# Fitting a nanobody to ribosome-binding factor A

## The starting interface

The target is ribosome-binding factor A from [Eubacterium] brachy, a protein that helps the small ribosomal subunit mature. The sequence used may be one domain of it.

Target sequence: MGRGYRAGRLGEEIRKVASELLIHQLKDPRLMTGMVGVTGVDVSADGSYATIYMSYLPVGDMDNLNVEKAKKDVIEAMEHSKGIIKREIGKHVKIRHIPELLFKYDKSLDYGRRIDELIEQVHKDEE

The binder is a nanobody, a single antibody domain that usually meets its target through three loops, CDR1, CDR2 and CDR3. Its residues are numbered sequentially along the chain, not by an antibody scheme.

Starting design: QVQLVESGGGLVQPGRSLRLSCAASGYIDKYSILAWYRQAPGKQRELVASIMSPERINYADSVKGRFTISRDNGKNTVYLQMNSLKPEDTAVYYCNVAFEDYWGQGTQVTVSS

Backbone model:
């Protein structure tokens, strides 16, 4: 039985792999403008896709930070690193097919939305 | 369900130090982002510091150089060392697993002559 738990377990393993890479190997400057994390990974029922939910917490000089650009840059950096991420998944997880990786922000995080809203308000007040 | 309990707050004079602790009632995996937030009366809650690993720490500009966040995964605890405290640091301080919509009672820090 390919238990529903198996899909959830694969998502958990992918989250661990992506998180380790963010901590120790991915050095793209676009990942360094704030705190970047992986809050969850949803794997499709057939295992063809894994959606990696990113999060971004700006820290530092809020007056000069364009959060929307920074968040977009994080996605671009992750897309640039997709090959490395898939290779590491293959080393650590015994699966027949490595899923295609999709990167999105976790829309269910209320605190993240409030922070984004505050930064946008400051940004608009400047221009 | 993980519960986070803040402690270590108090009333101190400017220039002094406090160390806040945040104990978790359950397991917090090492890839979780842990954070300290604060909320002063009449103001929005703001992120003060966050940590995923010793290599991945961020601070708000207002506390950089004065505050140090750390975590002890073996104890499921996150700390905030607050040095050179100023009156504008007066607030209720909360710890959180970042991006979770769960807030405890917090711990009051009051910096006053």
């Amino acid at each position: 039985m390919g238990r529903g738990y198996r899909a959830g377990r694969l998502g958990e393993e992918i989250r661990k792999v992506a998180s380790e890479l963010l901590i120790h190997q991915l050095k793209d400057p676009r990942l360094m403008t704030g705190m970047v994390g992986v809050t969850g990974v949803d794997v499709s029922a057939d295992g063809s896709y894994a959606t990696i939910y990113m999060s971004y917490l700006p820290v530092g000089d809020m007056d000069n930070l364009n959060v929307e650009k920074a968040k977009k840059d994080v996605i671009e950096a992750m897309e640039h690193s997709k090959g490395i991420i898939k290779r590491e998944i293959g080393k650590h997880v015994k699966i027949r097919h490595i899923p295609e990786l999709l990167f999105k922000y976790d829309k269910s995080l209320d605190y993240g939305r409030r922070i984004d809203e505050l930064i946008e308000q400051v940004h608009k007040d400047e221009e | 369900q993980v519960q986070l309990v803040e402690s270590g707050g108090g009333l101190v004079q400017p220039g002094r130090s406090l160390r806040l602790s945040c104990a978790a009632s359950g397991y917090i995996d090492k890839y979780s982002i842990l954070a300290w937030y604060r909320q002063a009366p009449g103001k929005q809650r703001e992120l003060v510091a966050s940590i995923m690993s010793p290599e991945r720490i961020n601070y708000a500009d207002s506390v950089k150089g004065r505050f140090t966040i750390s975590r002890d995964n073996g104890k499921n605890t996150v700390y905030l060392q607050m040095n050179s405290l100023k009156p504008e640091d007066t607030a209720v301080y909360y710890c959180n697993v970042a991006f979770e919509d769960y807030w405890g009672q917090g711990t009051q820090v009051t910096v006053s002559s």

Every structure described here is a model, and every effect on binding is a computed estimate, not a laboratory result.

In the starting model, CDR1 lay along a target helix. The binder's D29 formed a salt bridge with the target's R15, K30 formed another with E20, and Y31 packed against K16, S19, E20 and I23 while hydrogen-bonding to E20. CDR2 sat nearby: M52 and S53 met the target's I23, and the side chain of R56 hydrogen-bonded to the backbone of L22 and L26. In CDR3, F99 lay against the target's T39, S55, Y56 and L57, and D101 paired with R114. The face was therefore mixed, with charged residues on the helix and a more nonpolar surface on the neighboring strands.

## The tip of CDR3

The first variant combined Y27→N in CDR1 with E100→Y in CDR3. Neither original residue had a steady contact with the target. The result was a predicted gain, and this variant became the current lead. The binder shifted, and the side chain of Y100 now hydrogen-bonded to the backbone of the target's T39 and packed against T39 and L109. N27 still touched nothing steadily, and K30 lost its salt bridge with E20. A likely contributor is that tyrosine offers both an aromatic ring and a polar hydroxyl, though the two changes were not separated.

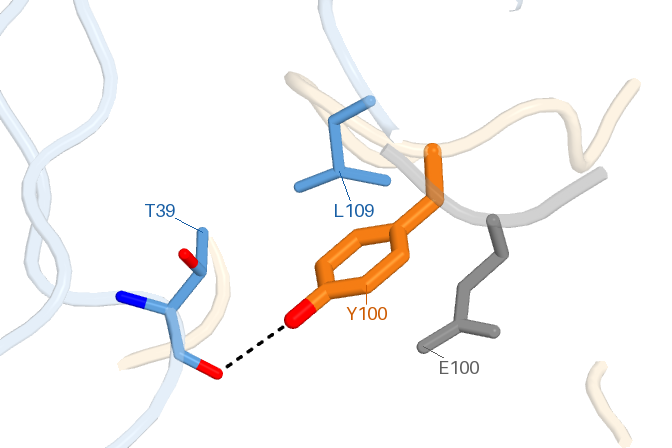
Close-up of E100→Y near the target's T39 and L109, with the old side chain in gray, the new one in orange and the target's residues in blue. Dashes in these pictures mark polar contacts in a single prediction; the text follows the consensus of the predictions, so the two can differ.

The next variant changed three neighbors in CDR3: F99→Y, Y100→K and D101→I. In the current lead, F99 packed against the target's M35, G37, T39, S55, Y56 and L57, Y100 held T39 and L109, and D101 had no steady contact. A large predicted loss followed, and the lead stayed in place. The model could not settle on a reliable placement for the binder, so there are no new contacts to explain the result. Lysine does lack the ring of Y100, which may have mattered.

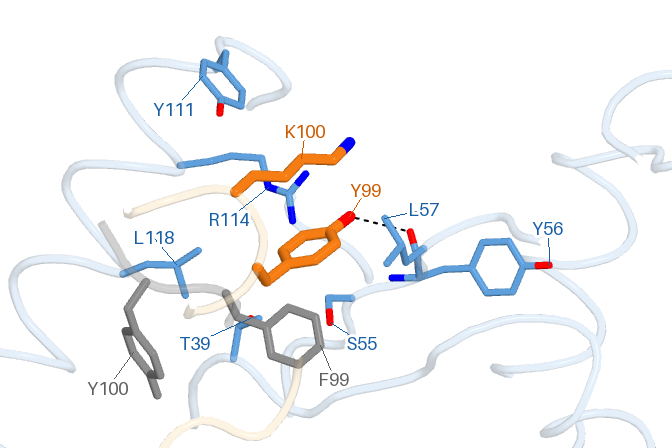
Close-up of F99→Y and Y100→K, with the target's T39, S55, Y56, L57, Y111, R114 and L118.

Another variant joined M52→W in CDR2 to F99→S and Y100→L. M52 had packed against the target's I23, while F99 and Y100 held the contacts just described. Here too the predicted loss was large, and the variant was dropped. W52 spread over the target's S19, L22, I23, V36 and G37, but S99 kept only S55 and L100 had no steady contact. Leucine's side chain cannot hydrogen-bond as tyrosine's did, which may be part of the reason.

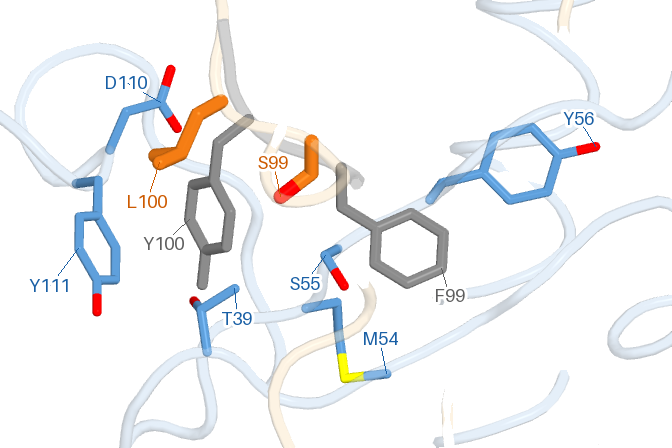
Close-up of F99→S and Y100→L, with the old binder laid onto the new pose and the target's T39, M54, S55, Y56, D110 and Y111 drawn.

## Arginine 56 and the CDR1 loop

E55→D, R56→L and F99→R were tried together. E55 only grazed the target's I23 and H24. R56 was more engaged: its side chain hydrogen-bonded to the backbone of L22 and packed against I23. F99 still covered the strand residues from M35 to L57. The variant brought a large predicted loss and was not carried forward. No dependable pose emerged. Leucine cannot replace the hydrogen bond made by R56, a plausible factor among the three changes.

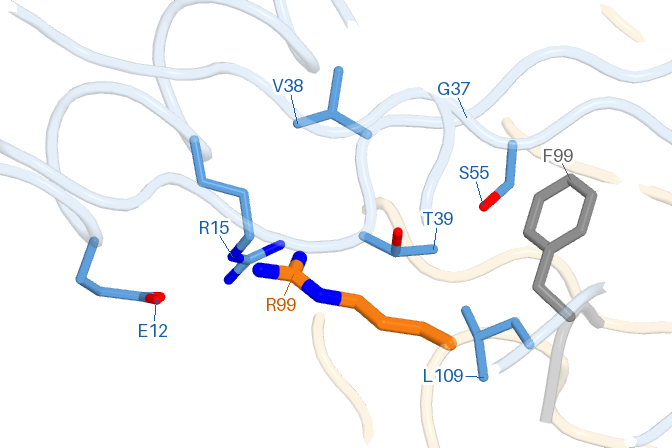
Close-up of F99→R, with the variant laid onto the earlier design's pose and the target's E12, R15, G37, V38, T39, S55 and L109 drawn.

Y31→S, R56→E and A98→T came next. Y31 packed against the target's K16, S19, E20 and I23 and hydrogen-bonded to E20; R56 held L22 and I23; A98 made only slight contact with M35. Binding was again predicted to suffer a large loss, so the current lead was kept. The binder's position could not be modelled with confidence. Serine is probably too small to fill the space of the tyrosine ring, but the other two changes may have contributed.

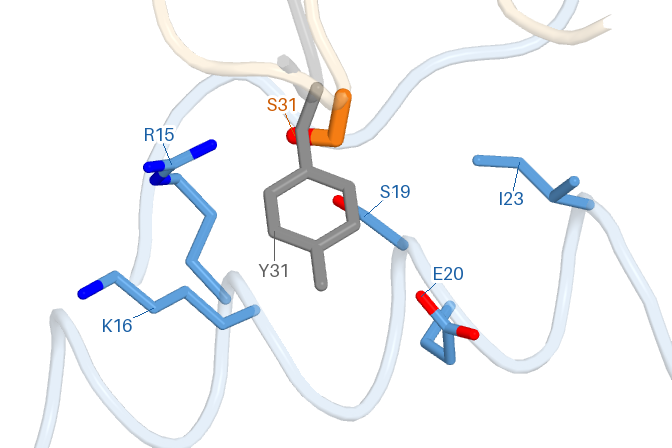
Close-up of Y31→S, with the variant laid onto the earlier design's pose and the target's R15, K16, S19, E20 and I23 drawn.

The following variant carried D29→G, F99→L and Y100→F. D29 formed a salt bridge with the target's R15, although the like-charged E12 was also close. F99 and Y100 had their strand contacts as before. This was a large predicted loss, and the lead did not change. The pose moved: G29 had no steady contact, L99 kept only T39, and F100 came no nearer than a light touch on Y111. Glycine has no charged side chain to pair with R15, which likely weakened this end.

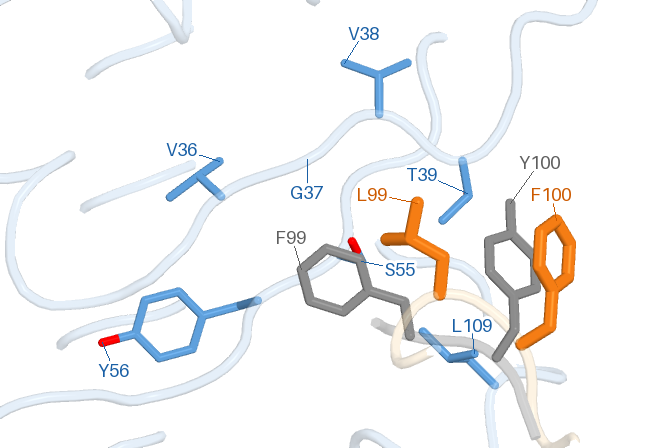
Close-up of F99→L and Y100→F, with the target's V36, G37, V38, T39, S55, Y56 and L109.

Y31→R was then combined with F99→D and D101→W. Y31 and F99 had their broad contacts with the helix and strands, while D101 had none that were steady. The outcome was a large predicted loss, and the variant was set aside. R31 found a salt bridge with the target's E12 but sat beside the like-charged R15, and D29 lost its own salt bridge with R15. D99 hydrogen-bonded to S55 and packed against L109; W101 had no steady contact. Repulsion between R31 and R15 is a reasonable partial explanation.

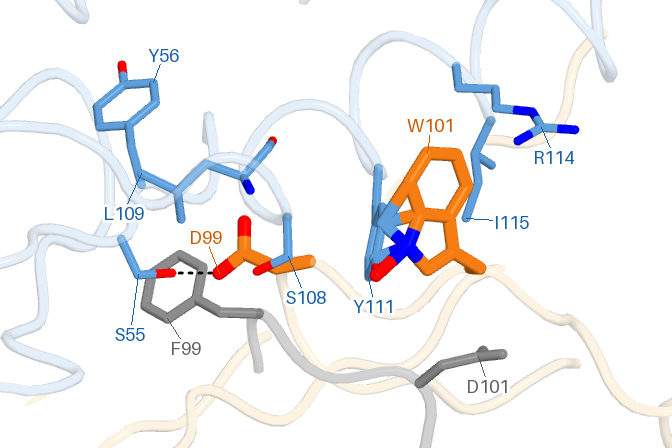
Close-up of F99→D and D101→W, with the target's S55, Y56, S108, L109, Y111, R114 and I115.

## The center of CDR2

The next variant held S32→T, M52→I and F99→D. S32 had no steady contact, M52 packed against the target's I23, and F99 lay across M35, G37, T39, S55, Y56 and L57. This time there was a predicted gain, and the variant became the current lead. After a shift in pose, I52 packed against both I23 and M35, I33 gained V36, R56 gained M35, and A98 gained L57. T32 made only a light contact with R15. D99 kept just S55, so the gain did not come from wider contact at that position. Isoleucine's nonpolar side chain suits I23 and M35, a possible contribution.

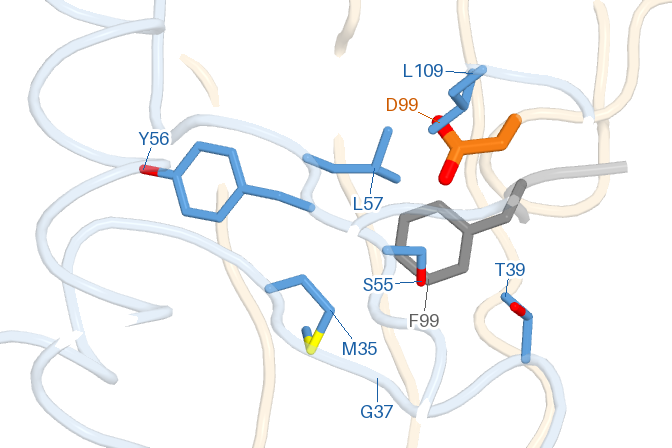
Close-up of F99→D, with the target's M35, G37, T39, S55, Y56, L57 and L109.

I33→N and I52→F followed. In the lead, I33 packed against the target's M35, V36 and G37, and I52 against I23 and M35. The pair produced a large predicted loss, leaving the lead as it was. N33 had only faint contact with G37, V38 and S55. F52 reached M35, V36, G37 and L57 but let go of I23, although P54 took up contact there. Polar asparagine is probably a poor match for this largely nonpolar patch.

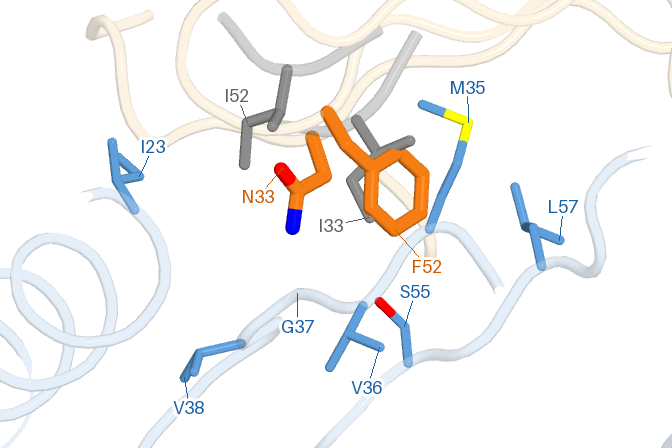
Close-up of I52→F and I33→N, with the target's I23, M35, V36, G37, V38, S55 and L57.

A two-change variant then paired E55→I with D99→Y. E55 made slight contact with the target's H24, and D99 packed against S55. It was a predicted loss, plain but not among the largest, and the variant was not kept. On paper the contacts improved: I55 packed against I23, Y99 packed against T39, S55 and L109 and hydrogen-bonded to S55, and K30 regained its salt bridge with E20. The contacts do not explain the result.

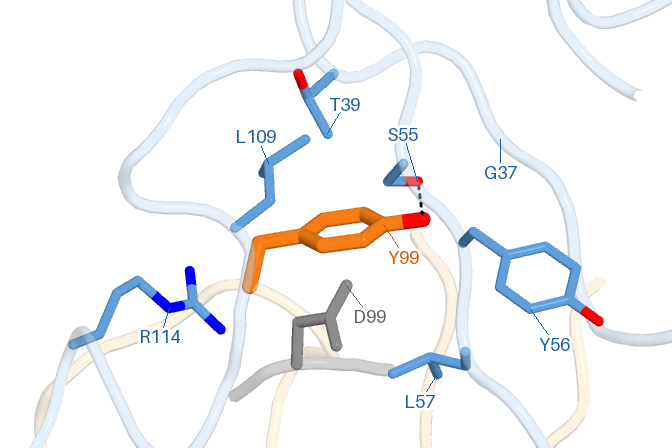
Close-up of D99→Y, with the target's G37, T39, S55, Y56, L57, L109 and R114.

## The outer loop positions

T32→I, E55→I and N58→W were combined next. T32 lightly touched the target's R15, E55 lightly touched H24, and N58 packed against V59. The variant gave a predicted gain and took over as the current lead. I32 now packed against L118 and I119, I55 against I23 and H24, and W58 against V59 and G60. The shifted pose also brought V2 onto I119 and N27 onto E120, where their backbones hydrogen-bonded. Nonpolar I32 meeting nonpolar L118 and I119 is a likely contributor, but the three changes were not tested apart.

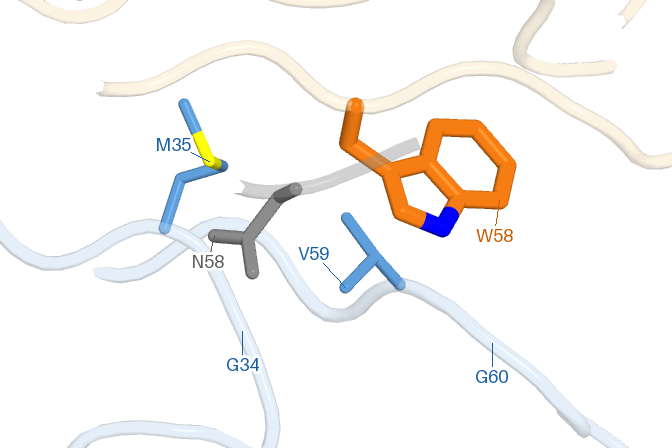
Close-up of N58→W, with the target's G34, M35, V59 and G60.

G26→N, W58→L and Y100→Q formed another variant. G26 shared a backbone hydrogen bond with the target's E120, W58 covered V59 and G60, and Y100 now packed against G112 and I115 and hydrogen-bonded to D116. A large predicted loss resulted, and the lead remained. No trustworthy pose was left to inspect. Glutamine is polar but has no aromatic ring to pack as Y100 did, which may account for some of the damage.

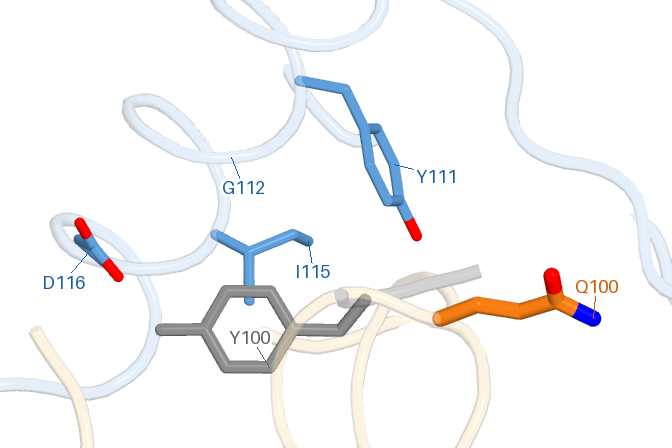
Close-up of Y100→Q, with the variant laid onto the earlier design's pose and the target's Y111, G112, I115 and D116 drawn.

S50→N and I55→V were smaller substitutions. S50 packed against the target's M35, and I55 against I23 and H24. They led to a predicted loss, less severe than many, and were not carried forward. N50 touched both M35 and L57, but V55 had only slight contact with I23 and H24, and N27 lost its contacts with E120. Valine's shorter side chain may reach the helix less well.

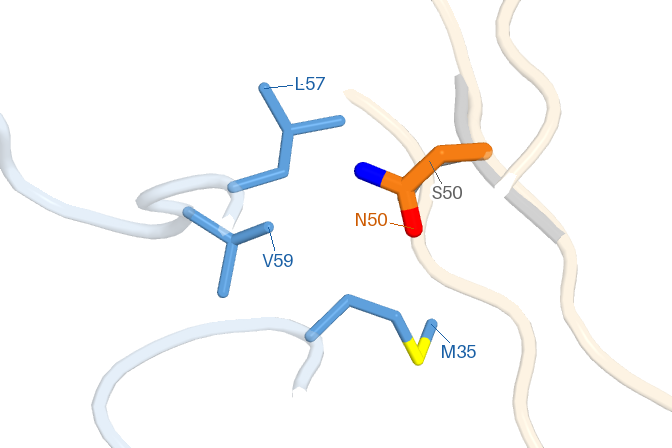
Close-up of S50→N, with the target's M35, L57 and V59.

The next variant brought in N27→Y, I32→N and D99→F. N27 packed against the target's E120 and hydrogen-bonded to it, I32 packed against L118 and I119, and D99 against Y111. The predicted loss was large, and the lead held. Y27 had only slight contact with E12, N32 had none that was steady, and F99 moved onto T39, S55 and L109. V2 and D29 also lost contacts with I119 and L118. Polar N32 was probably a poor substitute beside those nonpolar residues.

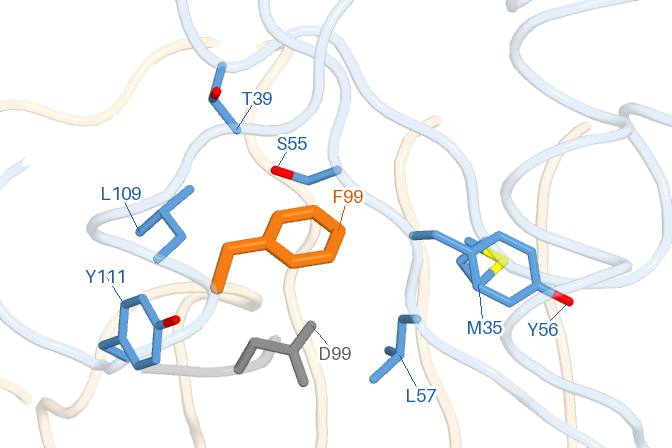
Close-up of D99→F, with the target's M35, T39, S55, Y56, L57, L109 and Y111.

## Positions 29, 31 and 50

Y31→L, A35→I and S50→W were made together. Y31 packed against the target's R15, K16, S19, E20 and I23 and hydrogen-bonded to E20; A35 lightly touched L57; S50 packed against M35. Again a large predicted loss followed, with no change of lead. The model gave no reliable placement. Leucine cannot form the hydrogen bond to E20, one possible cause among several.

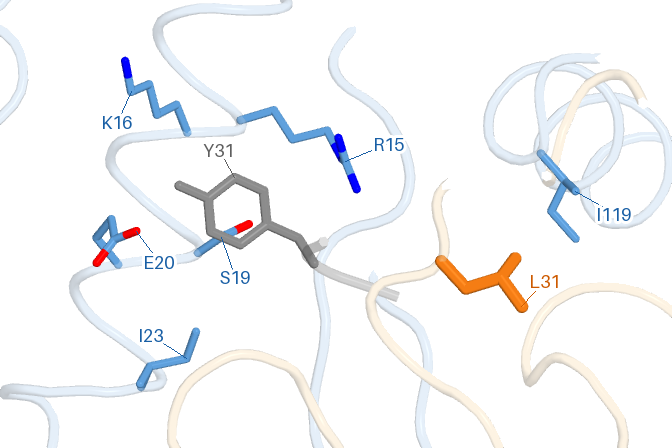
Close-up of Y31→L, with the variant laid onto the earlier design's pose and the target's R15, K16, S19, E20, I23 and I119 drawn.

D29→N was paired with S50→D. D29 formed its salt bridge with the target's R15, packed against L118 and shared a backbone hydrogen bond with it, while S50 packed against M35. The pair brought a large predicted loss and was rejected. The binder could not be placed securely. Neutral asparagine cannot form a salt bridge with R15, which fits the result without separating it from the change at 50.

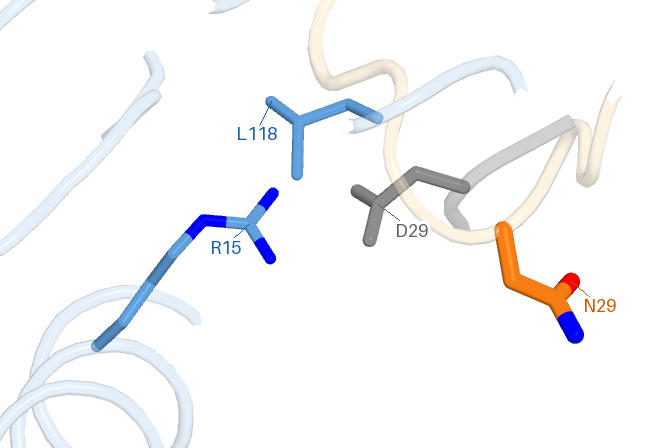
Close-up of D29→N, with the variant laid onto the earlier design's pose and the target's R15 and L118 drawn.

Y31→L returned in a variant with S50→L and R56→Y. Y31 and S50 had the contacts just given. The side chain of R56 hydrogen-bonded to the backbone of the target's L22 and I23 and packed against I23 and M32, despite the like-charged K27 nearby. This too was a large predicted loss, and the current lead stood. With no dependable pose, the contacts cannot show which change did the harm.

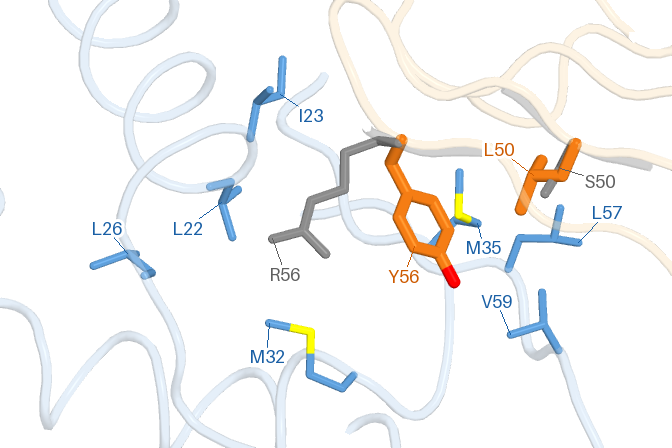
Close-up of R56→Y and S50→L, with the variant laid onto the earlier design's pose and the target's L22, I23, L26, M32, M35, L57 and V59 drawn.

The overall best was therefore the variant that introduced I32, I55 and W58, built on the earlier N27, I52, D99 and Y100. Compared with the starting design, it showed a large predicted gain.

Final design: QVQLVESGGGLVQPGRSLRLSCAASGNIDKYIILAWYRQAPGKQRELVASIISPIRIWYADSVKGRFTISRDNGKNTVYLQMNSLKPEDTAVYYCNVADYDYWGQGTQVTVSS

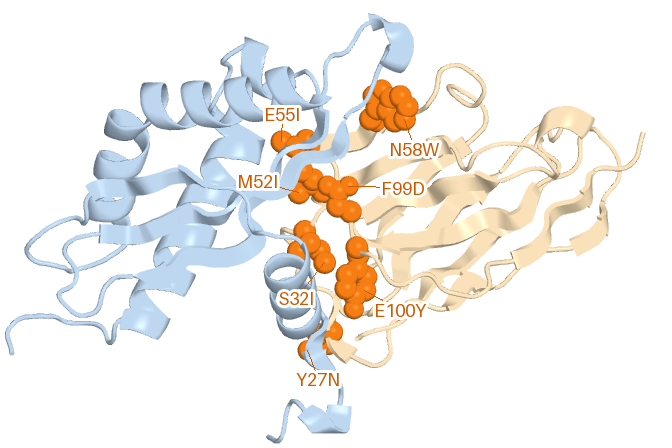
The whole final complex, with the target in pale blue, the binder in pale orange and the side chains that differ from the start shown as orange spheres.

## What this target wants from a binder

Every variant combined changes, so these lessons describe what the predictions favor, not the proven effect of any single residue.

Along the target's helix, they favor an acidic side chain at 29 to pair with R15, and tyrosine at 31 to pack and to hydrogen-bond with E20. Serine, arginine and leucine at 31 all appeared in losing variants. Arginine at 56 is favored for its hydrogen bonds to the target's backbone; leucine, glutamate and tyrosine there all accompanied large losses.

Around I23, M35, L118 and I119, nonpolar side chains fit best: isoleucine at 32, 33, 52 and 55. Asparagine at 32 or 33 is best avoided, and larger aromatics at 52 did not help in the combinations tried. Tryptophan at 58 suits V59 and G60, while serine at 50 seems worth keeping, since every replacement came with a loss.

In CDR3, tyrosine at 100 is the clearest preference, as lysine, leucine, phenylalanine and glutamine all appeared in losing variants. Aspartate at 99 belongs to the best design, but it also appeared in a losing one, and its contacts do not explain its value. More contact alone was not a dependable guide: some variants gained it and were still predicted to bind less well.